Student: The target is 2-amino-4-hydroxy-6-hydroxymethyldihydropteridine pyrophosphokinase from Porphyromonas crevioricanis, possibly one domain of it.
Target sequence: MSTLCLGLGSNIGDRLNFLSQAVGYVREYADGLIEVSSVYRTQPLDFDTPNYFLNAVVLVYTERSLIDWLYFTQKVEREMGRTAKSVNKKYSDRIIDIDLLLYDRQEWHVCSPQALFIPHPEMHKRAFVLYPLAELFPDWVHPSLGYRVVELRDTLDRLSDERPVLIKDFSL
Starting binder, a 70-residue minibinder: MSEEEKELESIRRKFPSAIFAISEDGSTVYVLDPKGGISEEEFKELFKLLSRVQRKAMAREARRKARRRR

Backbone model:
């Protein structure tokens, strides 16, 4: 039994619906319990920026290998992008991002043939990862940095004014 | 040569174009195929073989740490 965390993000169209669809694919594929975070939005739209993200994380308790999950997430991204384009051709394959964030406390540095870096090399710099992750797994210790998720979030908060905003009264 | 080192040598013979390493405590795995000689299906197999060795190394390290606490 291993713990995997997936990061979900959508920045175009019906973002909540796309996140819900992605979670649905994960629930169907999962071979064990999953836990889904609240949805978080990047900074409030006091700037005129149409490309804000909605983000969430999913904890997956699984016997499936990390590589099987990698190919699964790529398949979902492709399938959702293909389906969206069949409805509205302006959509790209990038209506949903599904990142592998962590797999237990393992470190993987796979440069080729398939790029895979675990823990995700940017996760500690991304409030939209750390906030939902701290909701579900606050005490996970980053294997190379040696800090817990909540400590990484607190450090990032001291360096940046960006605060993801929890979307209340919505569950994925 | 440890059990994990023997397994790694067997994997190297099976995937001679790949460069990979597993840290002593098993926590870290590196993989590179600089010549692009590994198919997607072969990569899945390589990954799973390396995962098995990694889990053994991590289990061995956990047992070693437990014994030192006595």
């Amino acid at each position: 039994m291993s713990t995997l965390c997936l990061g979900l993000g959508s920045n175009i169209g019906d973002r909540l619906n796309f996140l819900s669809q992605a979670v649905g694919y994960v629930r169907e594929y999962a071979d064990g319990l999953i836990e889904v975070s609240s949805v978080y939005r990047t900074q409030p739209l006091d700037f005129d920026t149409p490309n804000y993200f909605l983000n969430a994380v999913v904890l997956v308790y699984t016997e499936r290998s990390l590589i099987d999950w990698l190919y699964f997430t790529q398949k979902v991204e492709r399938e959702m992008g293909r389906t969206a384009k069949s409805v509205n051709k302006k959509y790209s394959d990038r209506i949903i991002d599904i990142d592998l964030l962590l797999y237990d406390r393992q470190e993987w540095h796979v440069c080729s043939p398939q790029a895979l870096f675990i823990p995700h090399p940017e996760m500690h710099k991304r409030a939209f990862v750390l906030y939902p992750l701290a909701e579900l797994f606050p005490d996970w210790v980053h294997p190379s940095l040696g800090y817990r998720v909540v400590e990484l979030r607190d450090t990032l908060d001291r360096l940046s004014d960006e605060r993801p905003v929890l979307i209340k009264d919505f569950s994925l | 040569m440890s059990e994990e080192e023997k397994e790694l040598e067997s994997i190297r013979r099976k995937f001679p174009s790949a460069i990979f390493a597993i840290s002593e405590d098993g926590s870290t795995v590196y993989v590179l195929d600089p010549k692009g000689g590994i198919s997607e299906e072969e990569f899945k197999e390589l990954f799973k073989l390396l995962s098995r060795v990694q889990r053994k190394a991590m289990a061995r390290e956990a047992r070693r740490k437990a014994r030192r606490r006595r």

Tutor: Everything here is computed, not measured: each complex is a predicted structure, and each effect on binding is judged from how favorable its interface looks to the model.

Student: The first mutant is F43I/K44V, both swaps in the binder's second helix. Does it lose affinity for the target?

Tutor: Yes, a large loss is predicted, so the start remains the running best. There, the binder's F43 lies against the target's I67, V110, P113 and Q114, and its K44 rests on the target's Y71. The mutant gets no binding pose that can be trusted, so its new contacts can't be read. Both swaps remove bulk, which may leave the helix with too little to hold, but this pair can't say which one matters more.

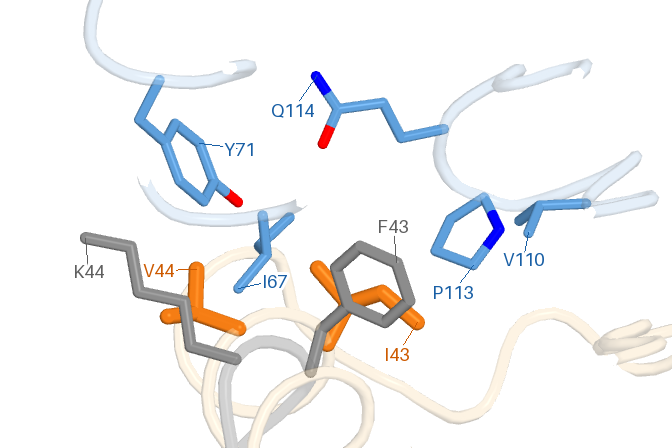
F43I/K44V, with the old side chains in gray, the new ones in orange and the target's I67, Y71, V110, P113 and Q114 in blue. These views use one predicted model apiece and draw its polar contacts as dashes; some don't hold up in repeat predictions, and the text doesn't count them.

Student: Next is V31L, on the binder's second strand. Should it go into the affinity-maturation round?

Tutor: Yes; it is predicted to improve binding, and it becomes the running best. Residue 31 pairs backbone to backbone with the target's H109 and C111, while its side chain sits on the target's V110. Leucine keeps all of that. Being larger and just as nonpolar, it probably covers V110 more fully. Elsewhere, the binder's K48 now touches the target's S65 and its Q54 hydrogen-bonds to the target's Q106, while T28 gives up a hydrogen bond to the target's E107.

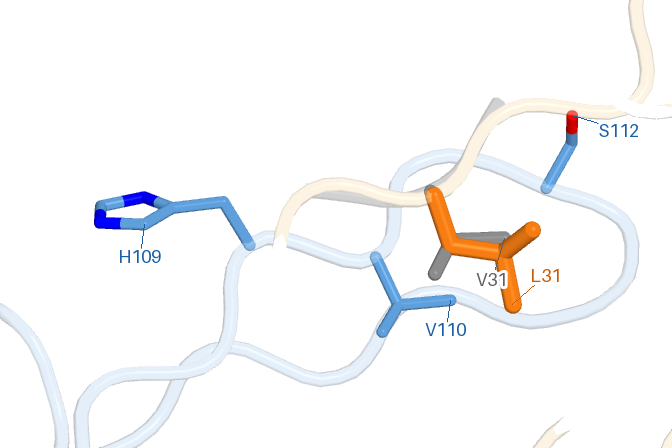
V31L beside the target's H109, V110 and S112.

Student: With L31 in place, F43Y comes up. How would it change the binder's engagement with the target?

Tutor: It weakens engagement greatly, by prediction, and is not kept. In the running best, the binder's F43 touches the target's I67, Y71, V110 and P113. Tyrosine keeps three of those, loses Y71, and adds contact with Q114, including a hydrogen bond to that residue's backbone. The extra bond evidently doesn't pay. A likely reason is that the added hydroxyl brings polarity into a mostly nonpolar contact.

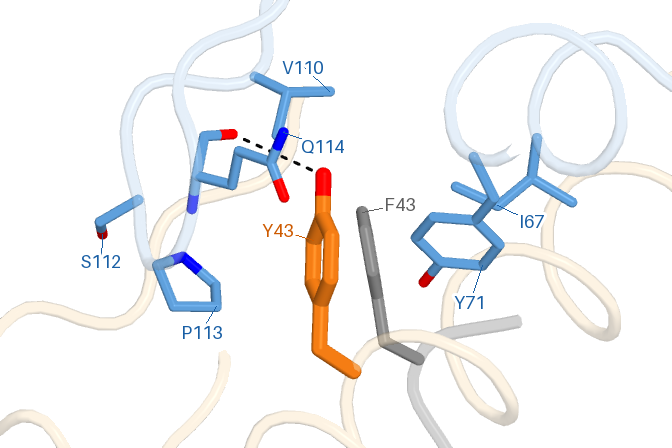
F43Y with the target's I67, Y71, V110, S112, P113 and Q114.

Student: True or false: relative to the running best, R52K, in the binder's second helix, would favor binding to the target.

Tutor: False; predicted binding is about the same, and the running best stands. Neither the binder's R52 nor the lysine that replaces it makes a lasting contact with the target. The swap also keeps the positive charge, so there is little reason for the interface to notice.

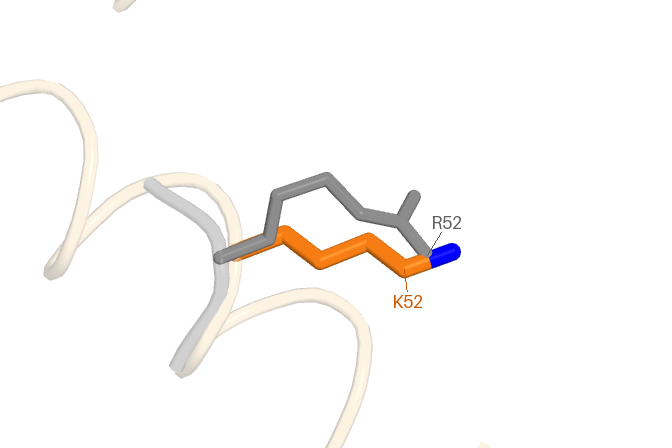
R52K, where no target residue is close enough to be drawn.

Student: What would you expect K48F, one helical turn after F47's neighborhood begins, to do to the strength of binding, if anything?

Tutor: Probably weaken it, and by a lot; the swap is dropped. The binder's K48 touches the target's S65 and I67 and forms a salt bridge with the target's D68. Phenylalanine keeps no stable contact with the target at all. It carries no charge to answer D68, which is the likeliest source of the loss. T28 regains its hydrogen bond to the target's E107, but that doesn't make up for it.

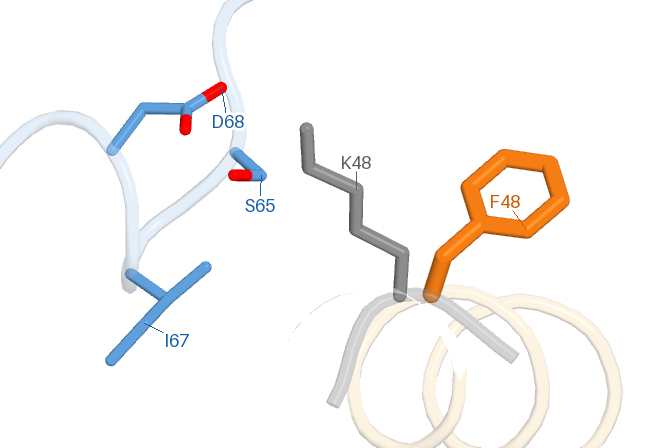
K48F with the target's S65, I67 and D68.

Student: Now F47I, in the same helix. Would you expect it to destabilise the binder–target complex?

Tutor: Yes, the complex is likely destabilised, so F47 stays. The binder's F47 reaches the target's L66, I67, W108 and L116; isoleucine holds on to only I67 and W108. Both side chains are nonpolar, so the problem is probably size and shape: isoleucine is smaller and has no aromatic ring. The binder's K48 also loses its touch on the target's S65, while T28 gains a hydrogen bond to the target's E107.

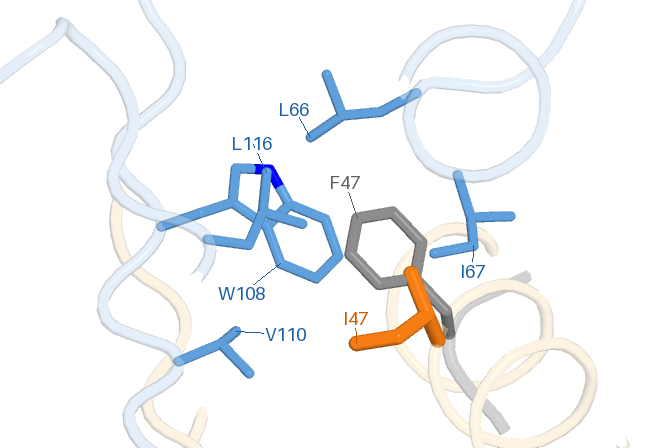
F47I with the target's L66, I67, W108, V110 and L116.

Student: On the binder's second strand, does the T28I mutant lose affinity for the target?

Tutor: Yes, affinity is predicted to drop, and the swap is not carried forward. Threonine and isoleucine both touch the target's E107, so the local contact survives. The only other listed change is that the binder's K48 lets go of the target's S65. The contacts don't fully explain the result, though isoleucine does put a purely nonpolar side chain, unable to hydrogen-bond, against a charged glutamate.

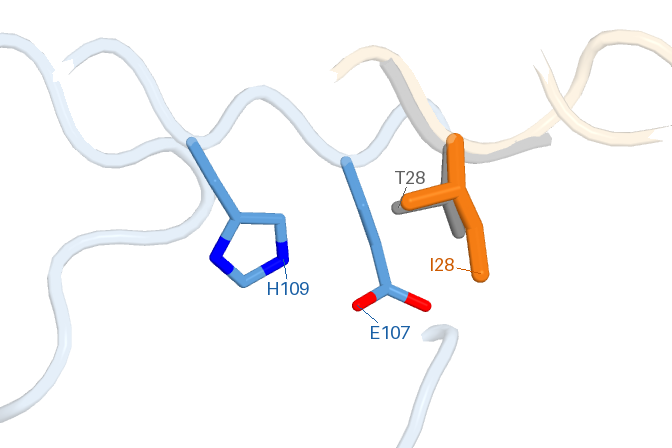
T28I with the target's E107 and H109.

Student: Should Y30H, two residues along that strand, go into the affinity-maturation round?

Tutor: Optional; predicted binding is about unchanged, and Y30 stays in the running best. Either side chain rests on the target's H109. Both are aromatic and can take part in hydrogen bonds, which may be why the exchange is tolerated. The binder's T28 picks up a hydrogen bond to the target's E107, with no clear benefit.

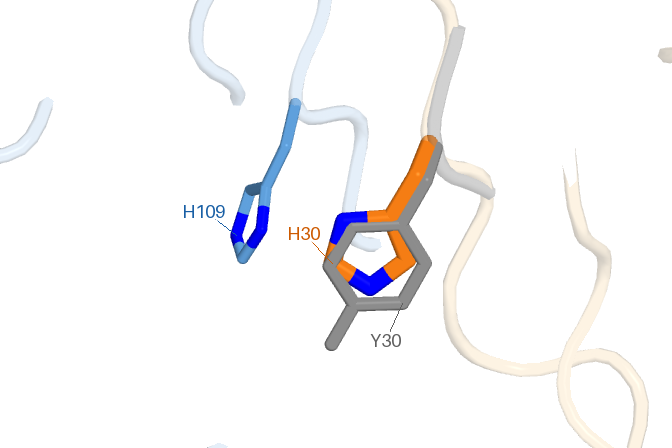
Y30H with the target's H109.

Student: L32D/S51R changes one strand residue and one helix residue. How would it change the binder's engagement with the target?

Tutor: It leaves predicted engagement about where it was, so neither swap is adopted. The binder's L32 only grazes the target's C111 and S112; D32 sits on C111 and hydrogen-bonds to S112. S51 touches the target's W108, whereas R51 moves to S65 and the backbone of E63, and the binder's R55 forms a salt bridge with E63. Against that, K48 loses the target's S65 and I67, and Q54 loses Q106. Gains and losses may simply cancel.

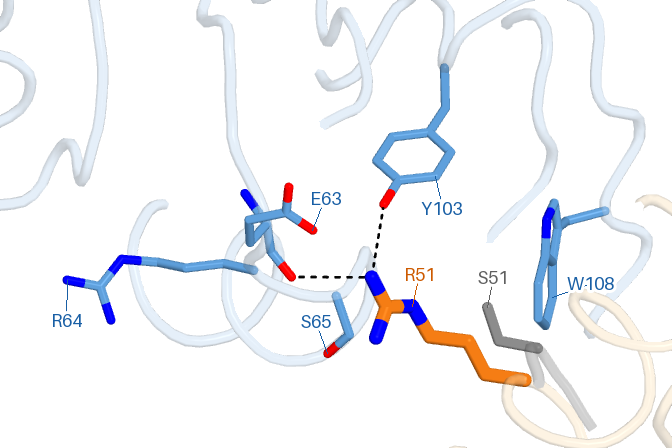
S51R with the target's E63, R64, S65, Y103 and W108.

Student: True or false: relative to the running best, S27Q/E40Y, a loop swap with a helix swap, would favor binding to the target.

Tutor: False; it is predicted to disfavor binding, and both swaps are set aside. Yet the main contacts hold. Residue 27 still pairs through its backbone with the target's E107, and residue 40 still lies on the target's Y71. T28 gains a hydrogen bond to E107, and K48 loses contact with the target's S65. These changes don't account for the drop, and the pair doesn't show which swap causes it.

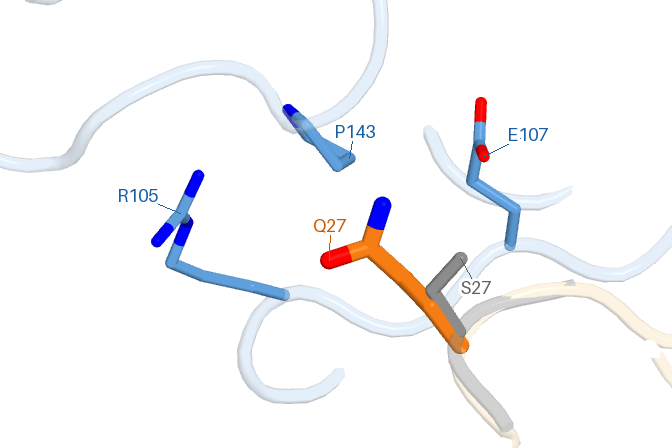
S27Q with the target's R105, E107 and P143.

Student: Position 27 again, this time as S27L/S51T. What would you expect it to do to the strength of binding, if anything?

Tutor: Probably strengthen it; this mutant becomes the running best, now carrying L27, L31 and T51. L27 keeps the backbone pairing with the target's E107, and T51 makes only light contact with the target's S65 and W108. Elsewhere, the binder's L32 now touches the target's C111, and E40 hydrogen-bonds to the target's Y71 and Q114. K48 loses S65 and Q54 loses Q106. Those new hydrogen bonds may help, but the credit can't be divided between the two swaps.

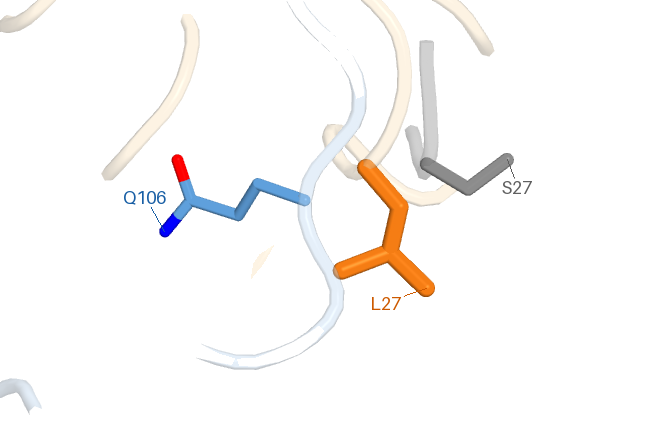
S27L with the target's Q106.

Student: From this new running best, take L31E. Would you expect it to destabilise the binder–target complex?

Tutor: Yes, the complex is likely destabilised, and severely, so L31 stays. Glutamate still touches the target's V110 and pairs with H109, and its side chain hydrogen-bonds to the backbone of the target's C111 and S112. But the backbone pairing with C111 is lost, as are L32's contact with C111, D33's backbone hydrogen bond to S112 and F43's contact with Q114. A charged side chain is probably a poor partner for nonpolar V110.

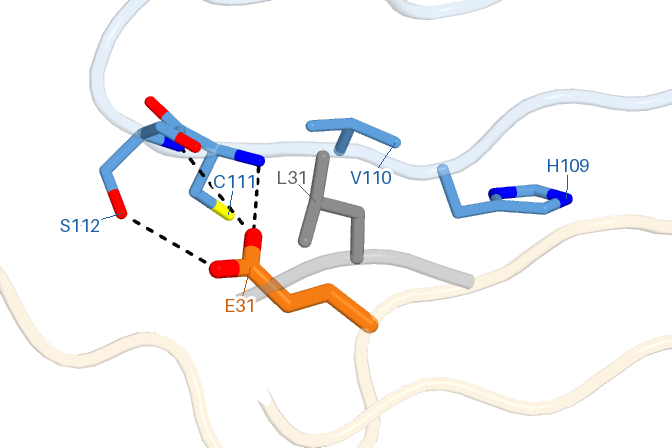
L31E with the target's H109, V110, C111 and S112.

Student: Does the G26K/Q54S mutant, one swap in a loop and one in the second helix, lose affinity for the target?

Tutor: Yes, a loss is predicted, and neither swap is kept. The binder's G26 has no lasting target contact; K26 gains a salt bridge with the target's E107 and contact with P143, including a hydrogen bond to its backbone. Q54 hydrogen-bonds to the target's Q106 and touches W108, and S54 does neither. The whole pose shifts: D25 now bridges to the target's R105, but L32 loses C111, D33 loses S112 and E40 loses its bond to Y71. The new charge pairs probably don't repay what the shift costs.

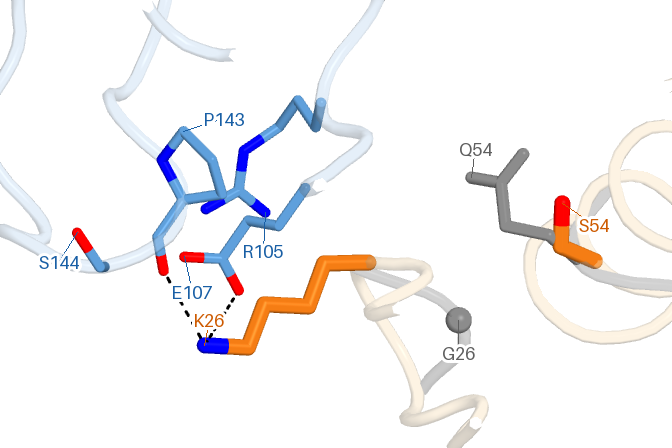
G26K/Q54S, with the old binder laid onto the new pose and the target's R105, E107, P143 and S144 drawn.

Student: Should E24D/Q54S, which pairs the same serine with a different loop swap, go into the affinity-maturation round?

Tutor: Optional; predicted binding is about the same, and the running best is unchanged. Residue 24 has no lasting target contact either way, and the swap keeps its negative charge. Here S54 does hydrogen-bond to the target's Q106, though it gives up W108. Small exchanges follow elsewhere: E40 touches the target's Y71 but loses its bond to Q114. So Q54S looks tolerable in this company, which casts more suspicion on G26K in the previous mutant.

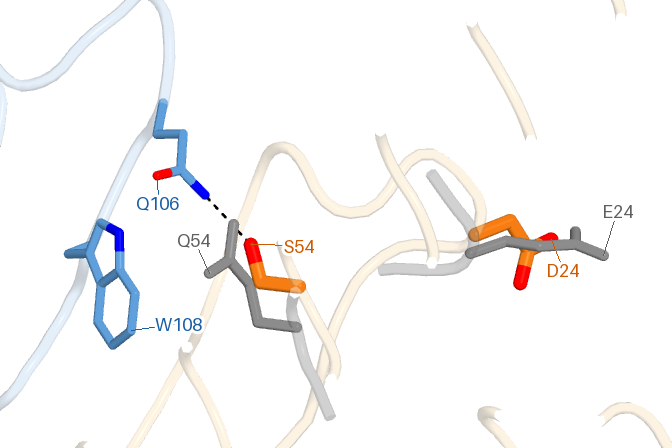
E24D/Q54S with the target's Q106 and W108.

Student: F43I now appears without K44V. How would it change the binder's engagement with the target?

Tutor: It weakens engagement greatly, by prediction, so F43 remains. This time there is a pose to read. Of the phenylalanine's contacts with the target's I67, V110, P113 and Q114, isoleucine keeps only P113. The binder's E40 also loses its hydrogen bonds to the target's Y71 and Q114, and F47 loses L66. Isoleucine is probably too small to fill the space, and this swap alone is enough for a large predicted loss.

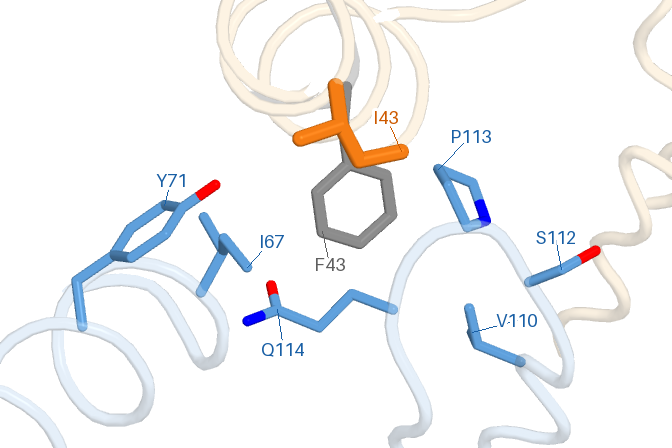
F43I with the target's I67, Y71, V110, S112, P113 and Q114.

Student: True or false: relative to the running best, E24D/G26K would favor binding to the target.

Tutor: False; it is predicted to disfavor binding strongly, and it is rejected. Neither D24 nor K26 makes a lasting contact with the target, so the lysine doesn't even find E107 here. The binder's Q54 loses its hydrogen bond to the target's Q106, E40 loses Q114 and L32 loses C111. Those losses seem modest for so large a drop, and the contacts don't explain it fully. Still, E24D was harmless beside Q54S, so G26K is the likelier culprit.

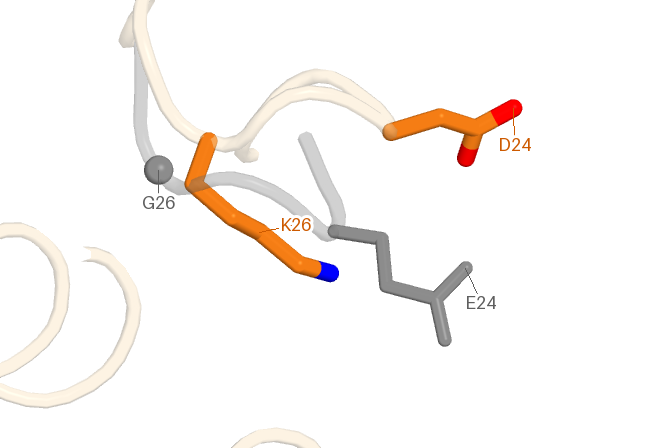
E24D/G26K, with the old binder laid onto the new pose and no target residue close enough to be drawn.

Student: What would you expect S2T/K65R, near the binder's two ends, to do to the strength of binding, if anything?

Tutor: Probably nothing; the prediction is about level, and the running best keeps S2 and K65. Neither position has a lasting contact with the target before or after. Both swaps are also chemically mild: one hydroxyl side chain for another, and one positive charge for another.

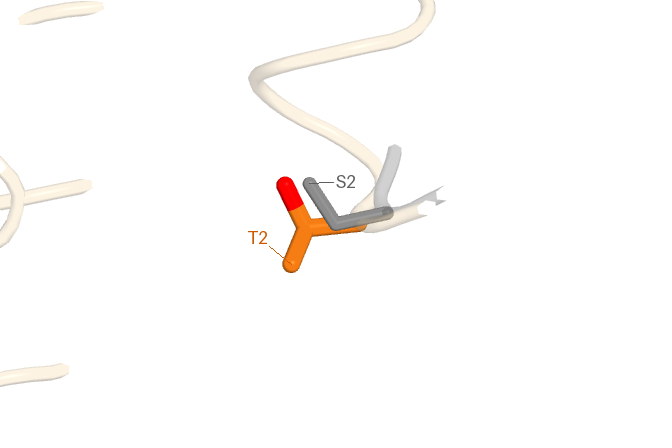
S2T, where no target residue is close enough to be drawn.

Student: E40Y/F47L puts two swaps in the second helix. Would you expect it to destabilise the binder–target complex?

Tutor: Yes, the complex is likely destabilised, and the running best stands. The binder's F47 spans the target's L66, I67, W108, V110 and L116; L47 keeps only I67 and V110. Y40 holds Q114 but loses its hydrogen bond to Y71. K48 also loses I67 and its salt bridge with D68, while R55 gains contacts at R64 and S65. Losing the aromatic ring at 47 is a plausible cause, but the swaps came together, so E40Y may share the blame.

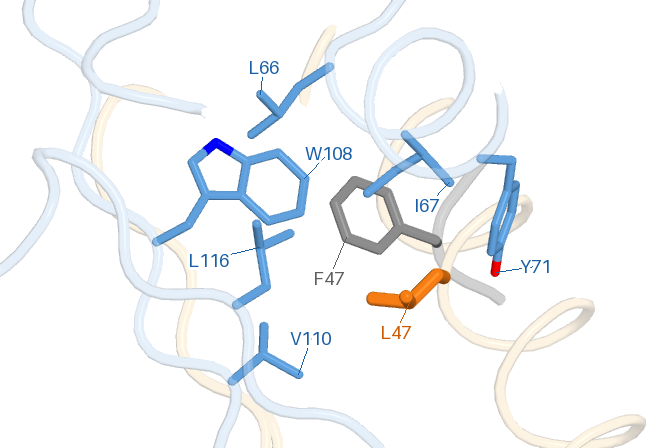
F47L with the target's L66, I67, Y71, W108, V110 and L116.

Student: Which design is the overall best, then?

Tutor: The one carrying S27L, V31L and S51T, predicted to be far better than the start.
Final binder: MSEEEKELESIRRKFPSAIFAISEDGLTVYLLDPKGGISEEEFKELFKLLTRVQRKAMAREARRKARRRR

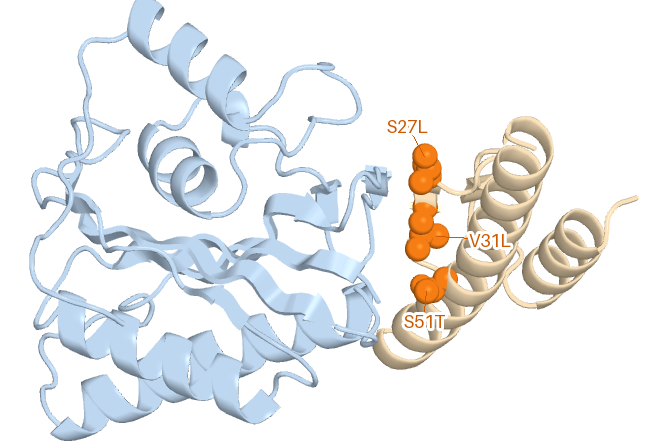
The whole final complex, with the target in pale blue, the binder in pale orange and the side chains that differ from the start as orange spheres.

Student: What does this target want from a binder?

Tutor: The predictions favor two cooperating surfaces. One is a strand whose backbone pairs with the target's E107, H109 and C111. Within it, position 31 wants a nonpolar side chain over V110: leucine beats valine, and glutamate does badly. Position 30 accepts tyrosine or histidine against H109, and threonine is better than isoleucine at 28.

The other surface is the second helix. Position 43 wants phenylalanine itself, since isoleucine and tyrosine both cost a lot. Position 47 also favors phenylalanine, over the target's I67, W108 and their neighbors; isoleucine is worse alone, and leucine is worse alongside E40Y. Position 48 wants a lysine to meet D68, not a nonpolar ring.

Some lessons stay tentative. Leucine at 27 and threonine at 51 help as a pair, with no way to separate them. Lysine at 26 is best avoided, as it appears in two losing pairs, though never alone. E40Y also loses twice, always in company. Positions 2, 52 and 65, away from the target, offer little to gain from the mild swaps tried.